Scientist: The target is a nuclear transport factor 2 family protein from Streptomyces: MSTTATTPAELYVEVQNFYARQVRLQNDGRTEEWAATFTEDGRLKHEPDDAVVHRVGKGTFLGRAELATTMRGLHKKLTDAQIQQRHLYTMLTVEPRDDGTIETSYYSLVFRIKPGQKPAPEVSCPTHDVLVRGKGGNLLVRSRTITHDECA

The starting minibinder, 92 residues long, is: SGLQYFVDKFKSLKAEVEAVIARAEELVKEGELVPEPDAEGDRLLKAIQETKDEALKLGSLSPEERKELQKAYLEASNAHDRFLFRFIVPPF

A model of the two together, with the target as the first chain:
């Protein structure tokens, strides 16, 4: 059955297309749709644990609803400042696991886009995801870990 | 002149933002929480935007004068953006 297309190249393309869609949702402020790319109980964690506490109050976010609420608030801050964030994922690696999950690693590059100015890089964060397949075979993020090298 | 008033005001706002950033960095280095970073960011942004709105009421600016005013505004705005990304908005 072709739904078990398991070649490394086919999986890599599928994961790339998933991230392309996901970052577009995030960049465009479609926060509920972005959160829906996580599992219902999806986890997003910043490392070290205290890297972002001074910004968002905690380092770990649990569940699609909390992710949507947090991102909606952050997107409003950006819109108020006339900033578009542009996330780019690069240097992607994709490793299927025996339990059916897919582990990925990439650099999340974030640029600040503002009228009349050159794009400015804001962060480069090594990021590790655990992806799973939902009922229709679609990819979802179960776990995301974002590493903040500059915070140690 | 009206132009110089607003240029100076943007420079003063930039300096205020830079002082807020410096204090916030000191707190983070000491392991302390930055108090009310969202409210502080909103306050700084509002001050810059209100100054821009008032500056837009200036008439009869040459292209060179408009460029000078825009530069001062952008420098204050960019300082605020540094505060925003450092103390309010992380990547997700």
């Amino acid at each position: 059955m072709s739904t078990t297309a398991t070649t490394p190249a086919e999986l890599y393309v599928e994961v790339q297309n998933f991230y392309a869609r996901q970052v577009r949702l995030q960049n465009d402020g479609r926060t509920e749709e972005w959160a829906a790319t996580f599992t219902e109980d999806g986890r997003l964690k910043h490392e070290p644990d205290d890297a972002v506490v001074h910004r968002v109050g905690k380092g770990t976010f649990l569940g699609r609803a909390e992710l949507a609420t947090t991102m909606r608030g952050l997107h409003k801050k950006l819109t108020d400042a006339q900033i578009q964030q542009r996330h780019l994922y690069t240097m992607l690696t994709v490793e299927p696991r025996d339990d059916g999950t897919i582990e990925t690693s990439y650099y999340s590059l974030v640029f600040r886009i503002k009228p009349g100015q050159k794009p400015a890089p804001e962060v480069s964060c090594p990021t590790h995801d655990v992806l799973v397949r939902g009922k229709g075979g679609n990819l979802l993020v179960r776990s995301r870990t974002i590493t903040h090298d500059e915070c140690a | 002149s009206g132009l110089q008033y607003f240029v100076d005001k943007f420079k003063s706002l930039k300096a205020e933002v830079e002082a807020v950033i410096a204090r916030a960095e000191e707190l983070v280095k000491e392991g302390e929480l930055v108090p009310e970073p969202d409210a502080e960011g909103d306050r700084l942004l509002k001050a810059i935007q209100e100054t821009k709105d008032e500056a837009l009421k200036l008439g009869s600016l040459s292209p060179e004068e408009r460029k000078e005013l825009q530069k001062a505004y952008l420098e204050a705005s960019n300082a605020h953006d540094r505060f925003l990304f450092r103390f309010i908005v992380p990547p997700f």

Where do they meet?

Colleague: The binder's third helix lies against target Arg112, Lys114 and Gln117, and its other helices meet target His54, Lys77 and Asp80. Its tail reaches into a pocket lined by target Trp34, Leu44, Phe61, Met71 and Leu74. All structures and outcomes here are computed, so real binding may differ.

Scientist: Is changing binder Phe85 to Lys and Phe92 to Val enhancing, neutral or detrimental?

Colleague: Detrimental, by prediction. Phe85 lies against target Leu78, Ile83 and Arg112, while Phe92 fills the pocket. The variant has no reliable placement, so its contacts are unknown. Losing aromatic bulk is a plausible cause, but neither change is isolated.

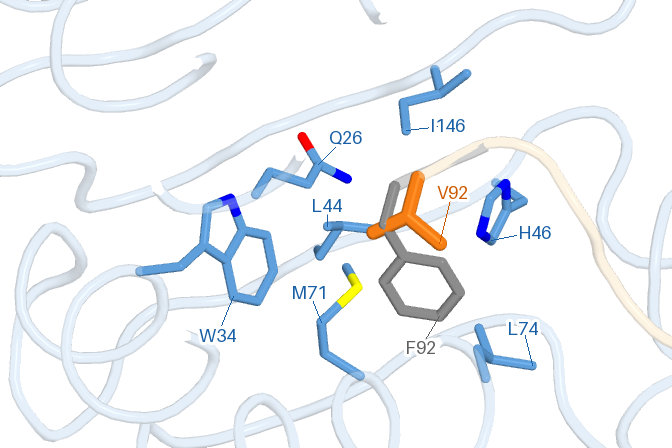
Binder Phe92 to Val near target Trp34, Leu44 and Met71, with the old side chain gray, the new one orange and target residues blue. Here and below, any dashes link polar atoms that lie close in one sampled model; a bond that most other predictions lack is treated as absent in the text.

Scientist: What do binder Arg86 to Tyr and Pro91 to Tyr do to binding strength?

Colleague: Predicted strength is about the same, so the starting design remains the current lead. Position 86 trades hydrogen bonds with target His54 for packing on Arg55. Tyr91 keeps target Val123 and touches Glu122 instead of His148. Binder Asn78 and Asp81 lose their hold on target Arg112, so gains and losses may cancel.

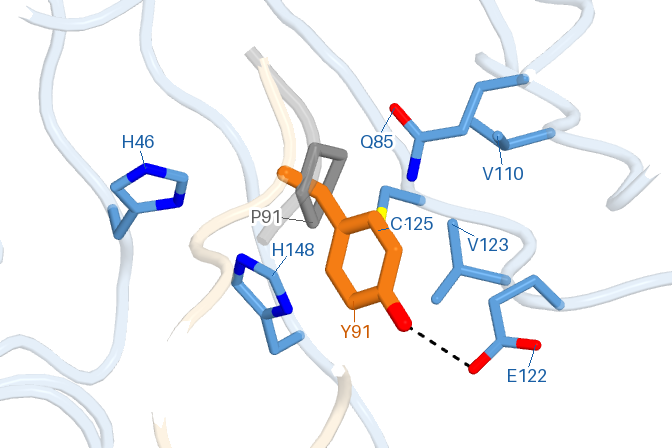
Binder Pro91 to Tyr near target Glu122, Val123 and His148.

Scientist: Does binder Leu74 to Asn gain or lose affinity?

Colleague: It gains predicted affinity and becomes the current lead. Either side chain, in the third helix, only grazes target Gln117, and binder Pro90 loses contact with target Val52 and Arg55. A polar residue may suit this edge, but the contacts don't explain the gain.

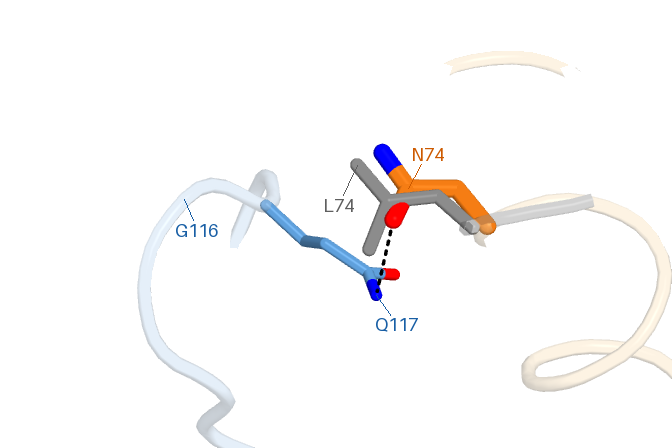
Binder Leu74 to Asn near target Gly116 and Gln117.

Scientist: Is binder Asn78 to Glu bad news?

Colleague: Yes, binding is predicted to weaken. Asn78 hydrogen-bonds to target Arg112 and Gln117, whereas Glu merely brushes Gln117. New bonds to target His54 and Arg55 elsewhere don't compensate. An acid near arginine looks attractive, but the shorter amide seems to fit better.

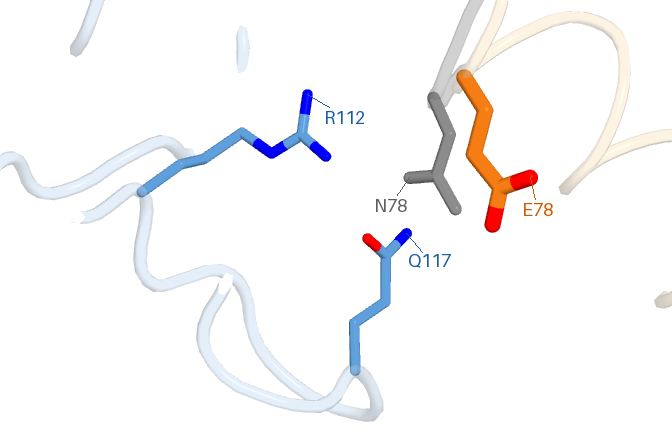
Binder Asn78 to Glu near target Arg112 and Gln117.

Scientist: How would you classify binder Phe87 to Tyr with Pro91 to Gln?

Colleague: Enhancing, as modelled, and both join the current lead. Either ring at 87 rests on target Arg55. Pro91 touches target Val123 and His148, while Gln reaches Cys125 and Ile146 and hydrogen-bonds to Ser108. Binder Asp38 also gains a backbone hydrogen bond with target Lys77. Glutamine's reach and polar tip may help, though the credit is shared.

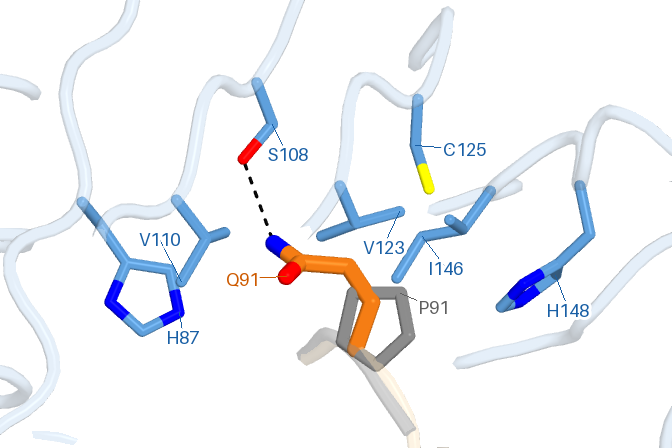
Binder Pro91 to Gln near target Ser108, Cys125 and Ile146.

Scientist: What is the impact of binder Gly31 to Asn and Gln49 to Asn?

Colleague: Predicted binding strength decreases. Loop position 31 keeps its backbone hydrogen bond to target His54. In the second helix, Gln49 bonds to the backbone of target Asp80, which the shorter Asn hardly reaches. That could explain it, although losing glycine's flexibility may also matter.

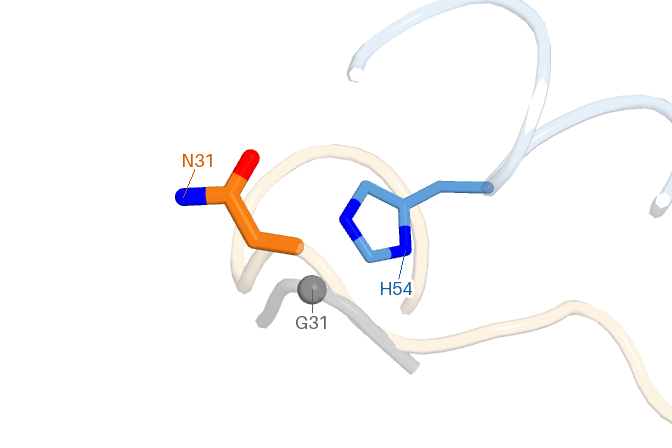
Binder Gly31 to Asn near target His54.

Scientist: Is affinity gained or lost with binder Leu84 to Val and Gln91 to Ala?

Colleague: A great deal is lost in the prediction. Val84 packs against target Ile83, which Leu only skims. Ala91, however, gives up the bond to target Ser108 and the close fit against Cys125 and Ile146. I suspect that vacated space, though Val also suits helices less well.

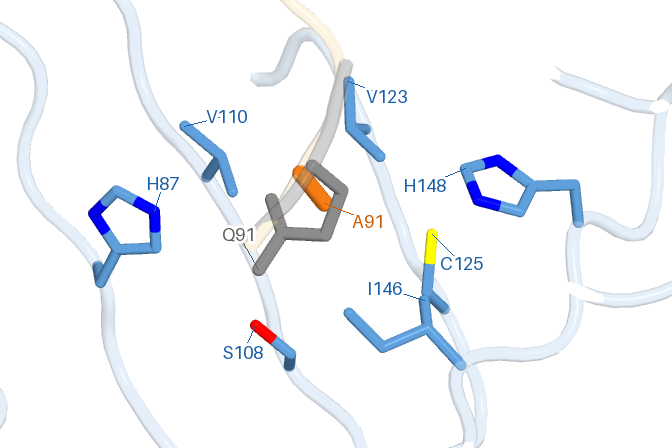
Binder Gln91 to Ala near target Ser108, Cys125 and Ile146.

Scientist: Are binder Arg86 to Asn and Tyr87 to Phe bad news?

Colleague: Yes, predicted affinity falls. Both positions move from target Arg55 to His54, with Asn86 making a backbone hydrogen bond. That removes a close approach of positive charges, but binder Gly31 and Leu33 lose His54, and binder Val28 loses Arg55. The rearrangement may cost more than it saves.

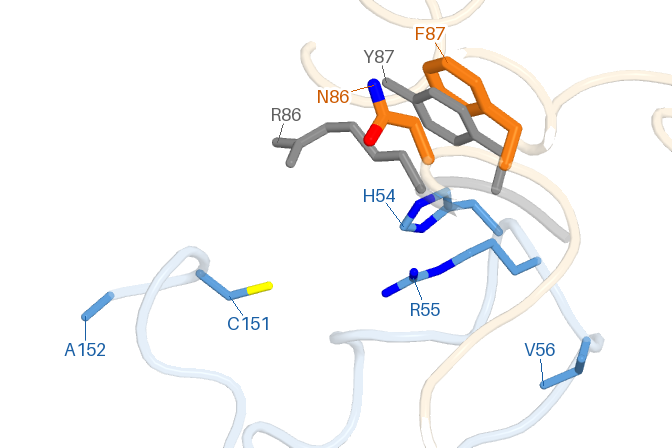
Binder Arg86 to Asn and Tyr87 to Phe near target His54, Arg55 and Val56.

Scientist: Is binder Leu45 to Glu enhancing, neutral or detrimental?

Colleague: It is predicted to be strongly detrimental. From the second helix, Leu45 covers target Asp80 and Ala81, while Glu has only glancing contact with Asp80. The change probably both removes hydrophobic packing and sets one acid against another.

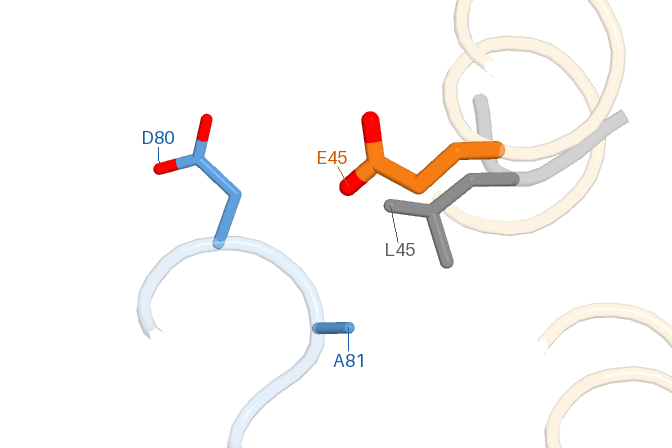
Binder Leu45 to Glu near target Asp80 and Ala81.

Scientist: How do binder Pro37 to Leu and Asn78 to Ala affect binding strength?

Colleague: It is expected to decrease. Pro37, in the second helix, only grazes target Arg55, and neither replacement holds a stable contact. Binder Asp38 gains a salt bridge with target Lys77, but Ala78 cannot bond to target Arg112 or Gln117. That echoes Glu78, though Leu37 may contribute.

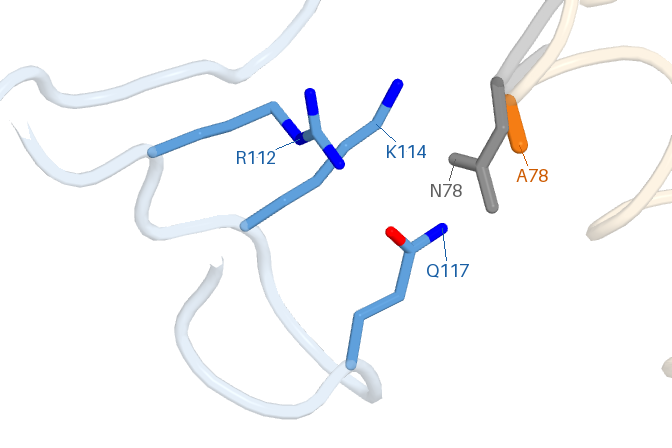
Binder Asn78 to Ala near target Arg112, Lys114 and Gln117.

Scientist: Does binder Tyr87 to Trp gain or lose against the current lead?

Colleague: It loses modelled affinity. The ring moves from target Arg55 to His54, while binder Val28, Gly31 and Leu33 lose contacts along target residues 53 to 55. The variant restoring Phe87 shifts similarly, so Tyr may suit this arrangement better than either a larger or a smaller ring.

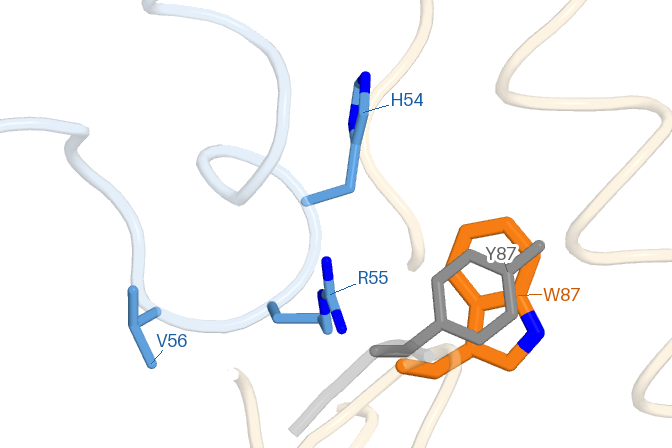
Binder Tyr87 to Trp near target His54, Arg55 and Val56.

Scientist: Is binder Leu84 to Arg with Phe92 to Trp bad news?

Colleague: Yes, predicted binding is far weaker. Leu84 lightly touches target Lys77 and Ile83, and Phe92 occupies the pocket, but the variant finds no dependable position. Arg might repel target Lys77, or Trp might crowd the pocket; this pair can't distinguish them.

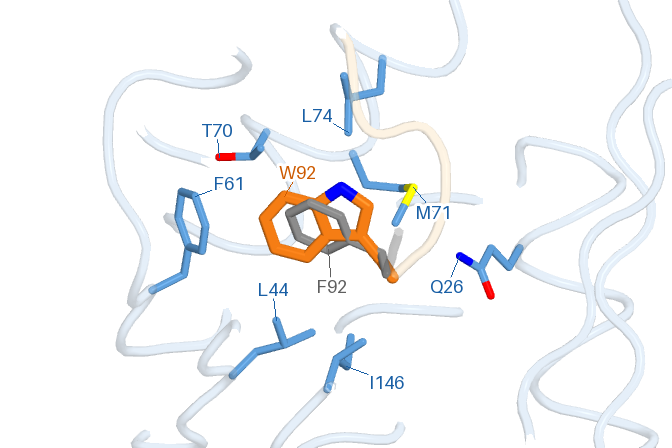
Binder Phe92 to Trp near target Leu44, Phe61 and Met71.

Scientist: How would you classify binder His80 to Phe with Phe92 to Trp?

Colleague: Detrimental in the model. Position 80 just skims target Ala81 either way. Trp92 keeps the pocket packing and hydrogen-bonds to target His46, but loses the backbone bond to Gln26. Binder Pro90 and Gln91 also lose contacts, suggesting a displaced tail. Since Trp can enter the pocket, it probably doesn't explain the previous collapse alone.

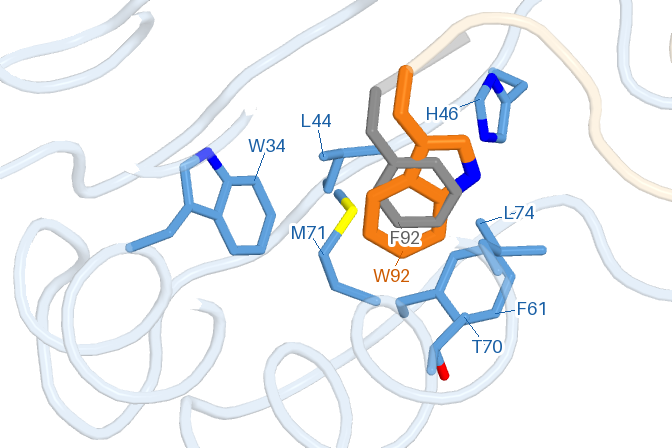
Binder Phe92 to Trp near target Trp34, His46 and Phe61.

Scientist: What happens to binding strength with binder Phe85 to Tyr and Ile88 to Met?

Colleague: It is predicted to increase, making this the current lead. Tyr85 lets go of target Leu78 but stays against Ile83, Gln85, Arg112 and Glu122, largely polar surroundings that may suit a hydroxyl. Met88 keeps Ile's packing on target Lys77 and adds a backbone hydrogen bond. That lysine also switches its salt bridge from binder Asp42 to Asp38. Either change could be responsible.

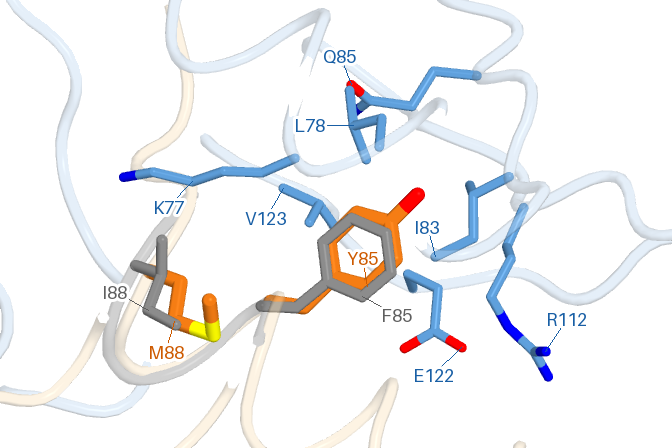
Binder Phe85 to Tyr and Ile88 to Met near target Lys77, Ile83, Arg112 and Glu122.

Scientist: Do binder Tyr85 to Phe and Phe92 to Ile gain or lose affinity?

Colleague: They lose predicted affinity. Phe85 regains target Leu78, while binder Met88 loses its bond to target Lys77. Ile92 adds a backbone bond to target His87 but no longer packs on Leu44, Phe61, Leu67 or Leu74. An underfilled pocket seems likely, although the reversal at 85 may count too.

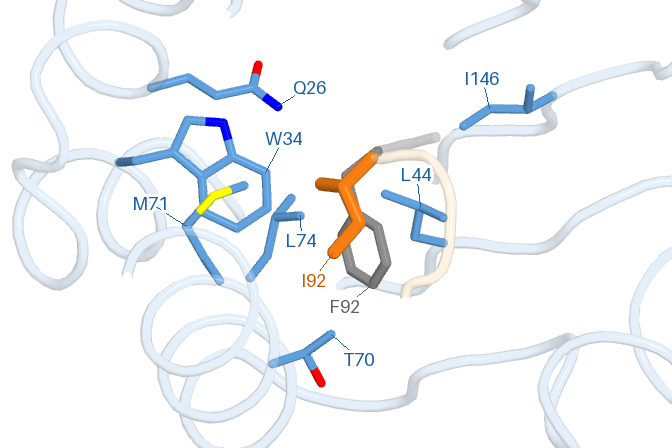
Binder Phe92 to Ile near target Trp34, Leu44, Met71 and Leu74.

Scientist: Which design is best overall?

Colleague: The one carrying Leu74 to Asn, Phe85 to Tyr, Phe87 to Tyr, Ile88 to Met and Pro91 to Gln. It is predicted to bind far better than the start, with a confidently modelled interface: SGLQYFVDKFKSLKAEVEAVIARAEELVKEGELVPEPDAEGDRLLKAIQETKDEALKLGSLSPEERKELQKAYNEASNAHDRFLYRYMVPQF

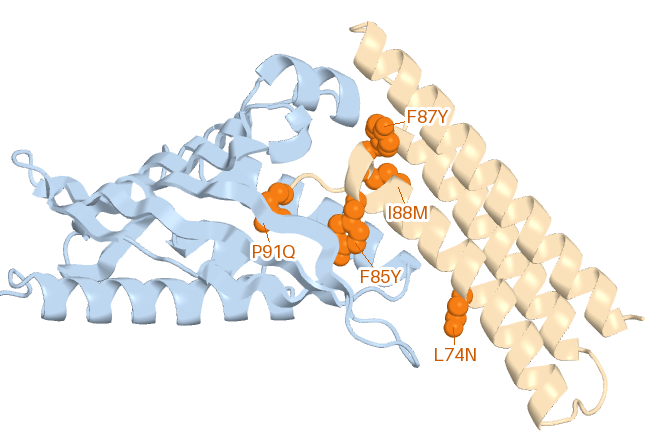
The final complex, with the target pale blue, the binder pale orange and side chains that differ from the start as orange spheres.

Scientist: So what does this target want from a binder?

Colleague: The predictions favor a tail with Phe92 filling the hydrophobic pocket and a long, polar Gln91 against target Cys125 and Ile146. On the binder's third helix, they favor aromatic Tyr85 and Tyr87 against target Arg112 and Arg55, Met88 beside target Lys77, the short amide of Asn78 bonding to target Arg112 and Gln117, and Asn74 at the edge. The second helix does best with hydrophobic Leu45 and the reach of Gln49 at target Asp80.

They argue against an acid at binder position 45 or 78 and Trp at 87. Variants that shorten 49, 78 or 91, resize 92, or put a positive charge at 84 or 85 also fare worse, but that evidence comes from paired changes and is less certain.